# Reading an antibody interface on MutT

The target is the mutator protein MutT from Hyphomicrobiales. Its site is a patch of loops and strands, with a little helix, where charged side chains mix with small polar and nonpolar ones.

Target sequence: MPGIGTFPVVGVMALVVQDQRILMVRRTKAPDAGRWSFPAGKVELGEAIEAAALRELFEETRVRAAVCGITVVTDAITRSSSGAVQSHFAIFGALCQWAGGEPVAGDDATEARWISSAEMRSLDLALAFDVAGLAHAALAASLCG

Starting antibody Fv: VH: EVQLQQSGAELVKPGASVKLSCTASGFTYTNYAIHWVKQRPEKGLEWIGRINPNNGNTKYDPKFQDKATITADTSSNTAYLQLSSLTSEDTAVYYCAGEINSYFEYWGQGTTLTVSS VL: DIQMTQSPASLSASVGETVTITCRASGNIKGNLAWYQQKQGKSPQLLVYNTDDLDDGVPSRFSGSGSGTQYSLKINSLQPEDFGSYYCQHYLDPPYTFGGGTKLEIK

Predicted starting complex, target first:
Amino acid sequence: MPGIGTFPVVGVMALVVQDQRILMVRRTKAPDAGRWSFPAGKVELGEAIEAAALRELFEETRVRAAVCGITVVTDAITRSSSGAVQSHFAIFGALCQWAGGEPVAGDDATEARWISSAEMRSLDLALAFDVAGLAHAALAASLCG
Amino acid sequence: EVQLQQSGAELVKPGASVKLSCTASGFTYTNYAIHWVKQRPEKGLEWIGRINPNNGNTKYDPKFQDKATITADTSSNTAYLQLSSLTSEDTAVYYCAGEINSYFEYWGQGTTLTVSS
Amino acid sequence: DIQMTQSPASLSASVGETVTITCRASGNIKGNLAWYQQKQGKSPQLLVYNTDDLDDGVPSRFSGSGSGTQYSLKINSLQPEDFGSYYCQHYLDPPYTFGGGTKLEIK
Repeated sequence: MPGIGTFPVVGVMALVVQDQRILMVRRTKAPDAGRWSFPAGKVELGEAIEAAALRELFEETRVRAAVCGITVVTDAITRSSSGAVQSHFAIFGALCQWAGGEPVAGDDATEARWISSAEMRSLDLALAFDVAGLAHAALAASLCG
Repeated sequence: EVQLQQSGAELVKPGASVKLSCTASGFTYTNYAIHWVKQRPEKGLEWIGRINPNNGNTKYDPKFQDKATITADTSSNTAYLQLSSLTSEDTAVYYCAGEINSYFEYWGQGTTLTVSS
Repeated sequence: DIQMTQSPASLSASVGETVTITCRASGNIKGNLAWYQQKQGKSPQLLVYNTDDLDDGVPSRFSGSGSGTQYSLKINSLQPEDFGSYYCQHYLDPPYTFGGGTKLEIK
């Protein structure tokens, strides 16, 4: 069964900061295909939220990090032209401090890069939620310190 | 309900410029891209470009990069398509389309532009 | 840039027939493909997104399929309201190009 139906699907994303940059990935599939966002995915049955964030981070970028805390709860909701809900993700964002690994862009067109605030202004950011706002908030935080 | 209302038909002379508008209402989301699509009489759809109104980021098909300028005014929820140095090849219906999830769920009614001497 | 080659350009069929329209992308678009229907004098309307997901309110006689560079829209048991023009479009990377269209006419 897909994550679309009667209930929201639980998602996670990793907000990984290092040296005044945040780790971003370029999405390869809708929603927001070709646009920049954070490493993210679904929480699996029996999986703790923080573990899911770190698993998705490593799977998508090969980066390792330490979780500082869950700092974001947001929604990504899509609707048809008649107003019917097509999908609903309830997303937990984990603020993370980089702990190792260089981002690896995969052969399947996934890109992963460290992005500064200045660079972010020229990127085509995902539309599903306020990516820029979350990135700026994460960059301003020094929770793991 | 999301609605895209486009400006009315235009009849203009070759060499002029025109600015078409697309006003959105019924939005419940803050991040919403507006795309522009050209359709010449009895021809197919051509993607012109799009704007993300939150940061002004634009992308264009190279065929239109020197012809079209897409802007937005977020305070009025309005996107604009400016076409310059008009020729008969610019005679077409121009659609705006609203996109949240990469595909075009919402379409305006179209604006007919006729370029004639 | 990725180009979409849509075929056939026109198609005549009778009510009750099954038809298939195809699109070929010049590069792998990873399922980032939509189909639109446009009736005479009207704006396009979304039918299928993400290759095979039907938009709300679209009858189940429509189905999309494909992967990589080859995609299809199938219409089972054509109804009078299905005649019009059909366009595919990819949305992997800009430019988000359309196929050339298929005009579906009653035989």

H: and L: mark the antibody's heavy and light chains, and unprefixed residues belong to the target. Numbering runs sequentially along each chain. All structures and changes in binding here come from computation, not experiment.

## Round 1

What does H:E99Q, which removes a charge from CDR-H3, do?

Prediction: Affinity is expected to stay about the same. The glutamate forms a salt bridge with R35 but lies near the like-charged D32. Glutamine hydrogen-bonds to R35 and rests against L127, so lost attraction and relieved repulsion may cancel. The starting design remains the running best.

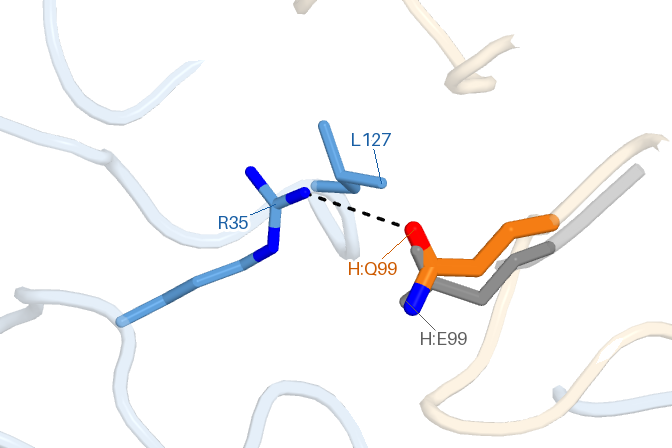
H:E99Q beside R35 and L127, with the old side chain gray, the new one orange and target residues blue. In every panel, a dashed line is a polar contact in that particular model; the text follows the consensus of the predictions, so the two can differ.

## Round 2

How does a larger framework ring, L:Y49W, fare?

Prediction: The modelled interaction is essentially unchanged. Tyrosine lies against Q86, whereas tryptophan lies against A30, apparently an even trade. The tyrosine stays.

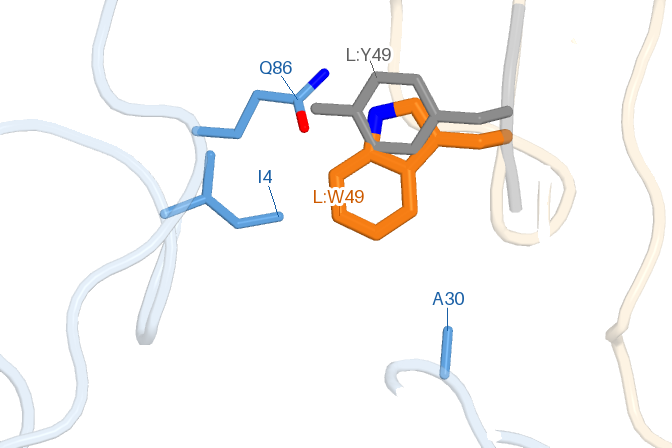
L:Y49W with I4, A30 and Q86.

## Round 3

What follows from H:N31I + H:N57L + H:Y103T + L:D93Q?

Prediction: The variant is far less likely to bind, by the model, and is dropped. The original residues meet L127, D124, Q86 and R26, respectively. No reliable pose emerges afterward. Giving up the Q86 hydrogen bond and the R26 salt bridge could be costly, but the effects cannot be separated.

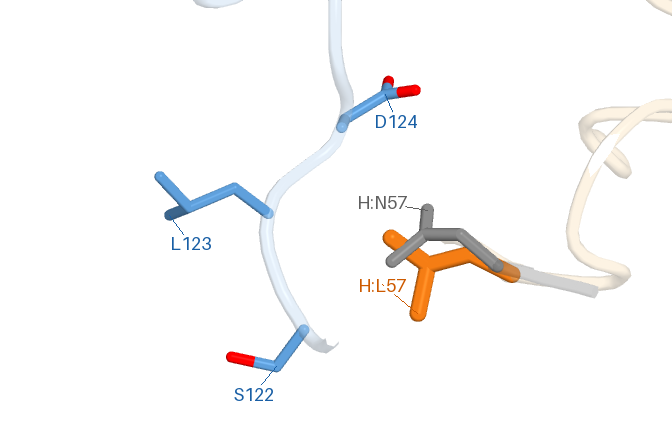
H:N57L with S122, L123 and D124.

## Round 4

And what of H:A33L + H:N101L + L:K30T + L:N32Y?

Prediction: This set is expected to reduce affinity sharply and is discarded. Beforehand, L:N32 hydrogen-bonds to the backbone of T28 and A30, H:N101 sits against T78, and the other positions only graze the target. The model cannot place the variant with confidence, so crowding by the larger side chains is only a guess.

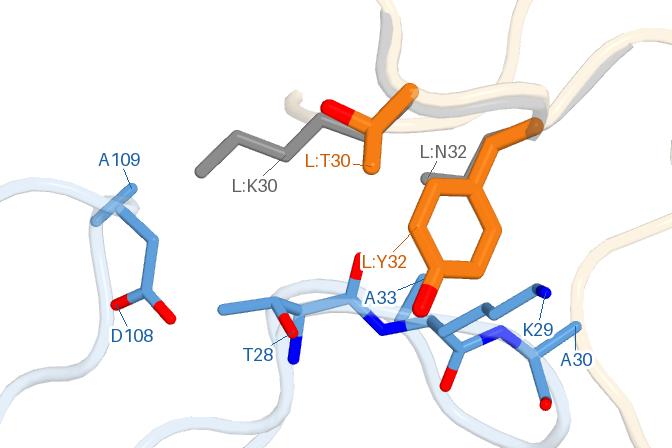
L:N32Y and L:K30T laid onto the earlier pose, with T28, K29, A30, A33, D108 and A109.

## Round 5

Does a positive charge in CDR-H2, H:N54K, make a difference?

Prediction: The design is predicted to bind more tightly and becomes the running best. Asparagine makes no lasting contact, while the longer lysine just reaches D130. Attraction between opposite charges is a plausible reason, although the contact is faint.

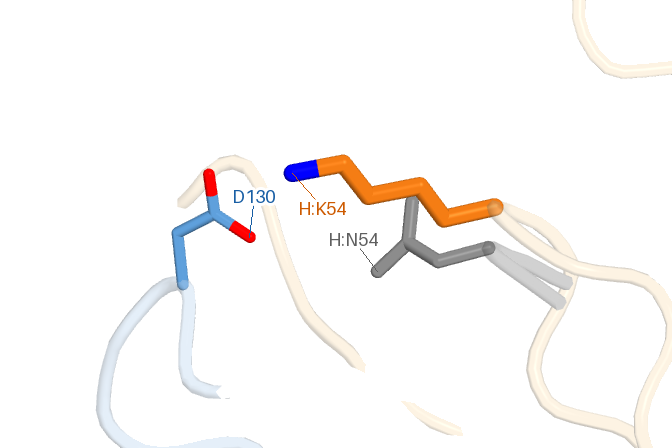
H:N54K near D130.

## Round 6

What happens when L:D55E lengthens an acidic side chain in CDR-L2?

Prediction: Expected affinity hardly moves. Aspartate brushes S80, S81 and Q86. Glutamate gains a hydrogen bond to S81 as H:E105 loses one, suggesting that the serine merely changes partners. The running best stands.

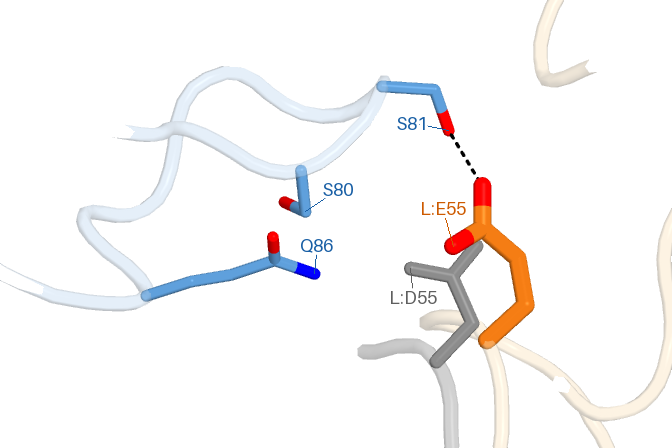
L:D55E with S80, S81 and Q86.

## Round 7

Next door, how does the neutral amide of L:D56N compare?

Prediction: The modelled interaction gets weaker, so aspartate stays. Both residues lie against S80 and hydrogen-bond to S82, and asparagine adds a bond to S80. These contacts do not explain the decline, though the negative charge may matter.

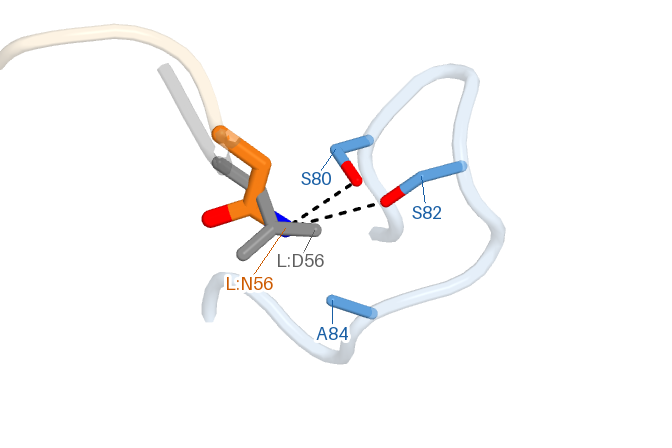
L:D56N with S80, S82 and A84.

## Round 8

Where does H:N52S + H:Y103T + L:Y91F + L:P94G lead?

Prediction: This variant is predicted to bind more weakly and is set aside. Threonine at H:103 no longer makes the tyrosine's hydrogen bond to Q86. Light touches from L:91 to A30 and from L:94 to R26 also vanish, while H:52 still skims L127. The missing bond is a suspect, but it is not tested alone.

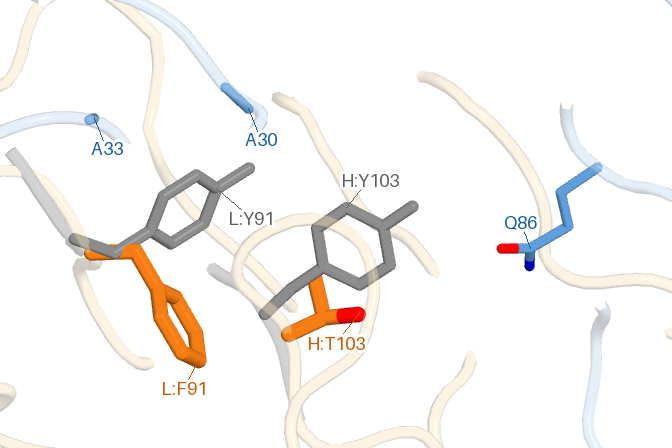
L:Y91F and H:Y103T with A30, A33 and Q86.

## Round 9

What comes of H:N57Q + H:N101R + L:D55E + L:Y96W?

Prediction: The combination is expected to enhance affinity, and all four substitutions carry forward. H:Q57 turns a marginal contact into a hydrogen bond with the L123 backbone. H:R101 keeps the T78 contact, adds P31 and hydrogen-bonds to Q86, while H:Y103 loses its bond there. L:E55 bonds to S81, and L:W96 grazes R35 as well as A33.

Longer reach may help. L:D55E was neutral alone, which points toward the other substitutions or their interplay.

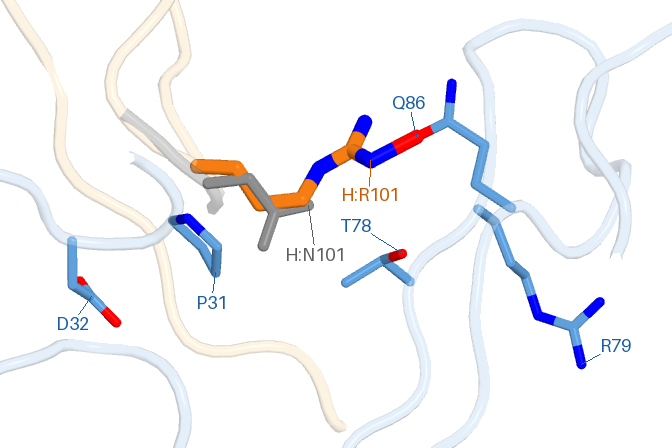
H:N101R with P31, D32, T78, R79 and Q86.

## Round 10

How does the antibody respond to H:P53M + H:I100P?

Prediction: The modelled interaction gets stronger, giving a new running best. H:53 has no stable target contact either way, and H:100 only brushes L127. Elsewhere, H:K54 forms a salt bridge with D130 and H:N31 bonds to the F129 backbone, while H:R101 releases Q86. Proline restricts backbone shape, so removing one and adding another may reposition the loops.

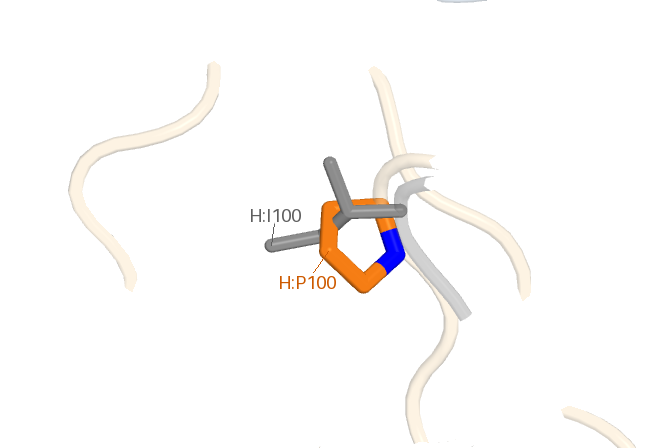
H:I100P, with no target residue near enough to draw.

## Round 11

What is the effect of H:Y29L + H:S102D + L:Y91V + L:P94S?

Prediction: Much weaker binding is predicted, and the set is rejected. H:29 loses its hydrogen bond to the R79 backbone, and faint light-chain contacts with A30 and R26 disappear. H:D102 preserves the serine's bonds to the D32 and A33 backbone and adds packing, but puts a negative charge beside D32. Repulsion may contribute, even though H:E99 no longer sits close to that aspartate.

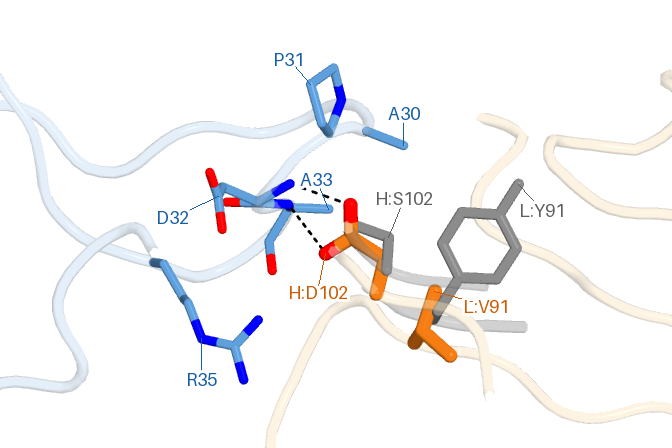
H:S102D and L:Y91V with A30, P31, D32, A33 and R35.

## Round 12

How about H:N52P + H:R101K + H:S102A + L:Y91T?

Prediction: By the model, binding becomes much less likely, so the running best is unchanged. In that design, H:R101 lies against P31 and A128, H:S102 bonds to the D32 and A33 backbone, and H:N52 and L:Y91 make glancing contacts. The variant has no trustworthy pose. Losing the serine hydroxyl or distorting CDR-H2 with proline are possible causes.

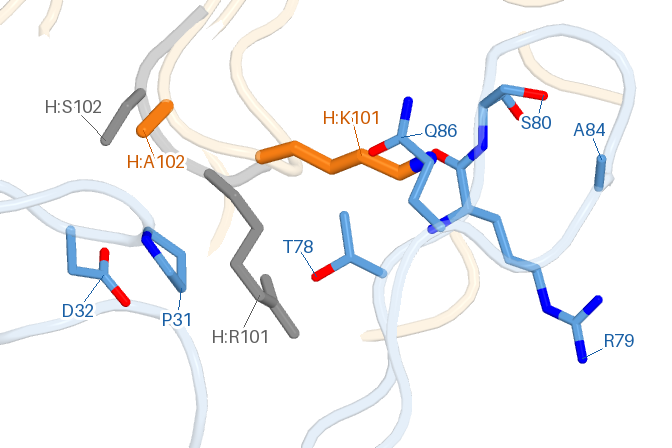
H:R101K and H:S102A laid onto the earlier pose, with P31, D32, T78, R79, S80, A84 and Q86.

## Round 13

What does H:Y29L do by itself?

Prediction: The design is about as likely to bind as before, by the model, and tyrosine is retained. The R79 backbone bond disappears again, while H:E105 settles against S81. That bond seems dispensable, so this substitution alone does not account for round 11.

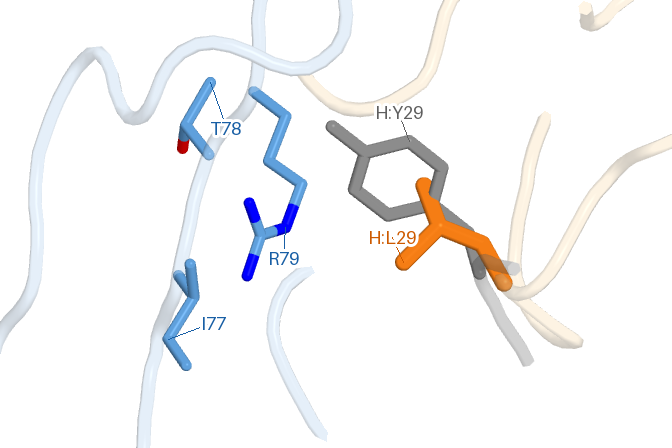
H:Y29L with I77, T78 and R79.

## Round 14

What if L:K30Y puts an aromatic ring in CDR-L1?

Prediction: Tighter binding is predicted, and the substitution is kept. Lysine rests on T28 and hydrogen-bonds to the D108 backbone. Tyrosine keeps only the T28 contact, while H:E105 gains packing against S81. A rigid ring may cover T28 better, though the contacts alone do not establish why.

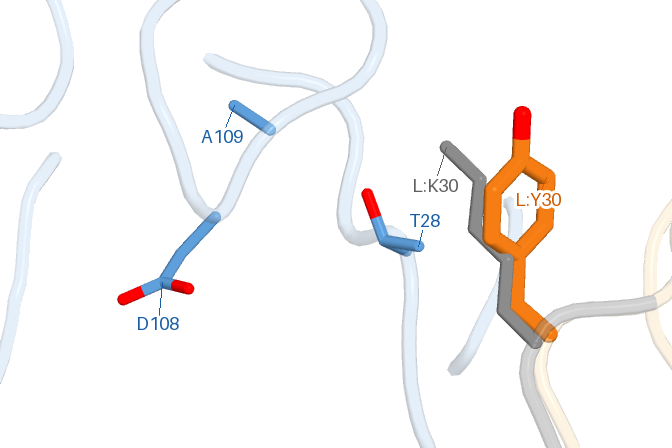
L:K30Y with T28, D108 and A109.

## What this target wants

The best design overall carries H:P53M + H:N54K + H:N57Q + H:I100P + H:N101R + L:K30Y + L:D55E + L:Y96W. It is predicted to bind far more tightly than the start, with a confidently modelled interface.

Final sequence: VH: EVQLQQSGAELVKPGASVKLSCTASGFTYTNYAIHWVKQRPEKGLEWIGRINMKNGQTKYDPKFQDKATITADTSSNTAYLQLSSLTSEDTAVYYCAGEPRSYFEYWGQGTTLTVSS VL: DIQMTQSPASLSASVGETVTITCRASGNIYGNLAWYQQKQGKSPQLLVYNTDDLEDGVPSRFSGSGSGTQYSLKINSLQPEDFGSYYCQHYLDPPWTFGGGTKLEIK

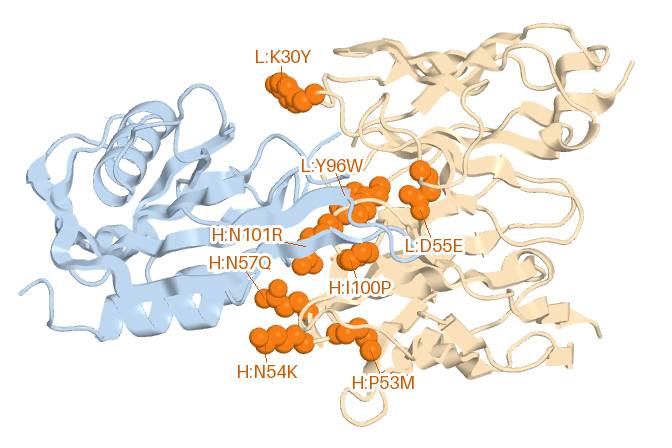
The final complex, with the target pale blue, the antibody pale orange and side chains that differ from the start as orange spheres.

The predictions favor lysine at H:54 facing D130, tyrosine at L:30 against T28, and aspartate over asparagine at L:56 beside S82. Each preference rests on a single substitution. Further salt bridges join H:R50 to D124, H:E99 to R35 and L:D93 to R26, although glutamine serves about equally at H:99.

The favored design also meets exposed backbone with polar residues: H:N31 at L127 and F129, H:Q57 now at R121, H:S102 at D32 and A33, and L:N32 at T28 and A30. The long H:R101 spans P31, T78 and A128, while H:Y103, H:E105 and L:E55 hydrogen-bond to Q86.

With less certainty, since these substitutions come only in groups, the predictions argue against replacing H:S102, especially with an acid beside D32, and against trading H:Y103 or L:Y91 for smaller side chains.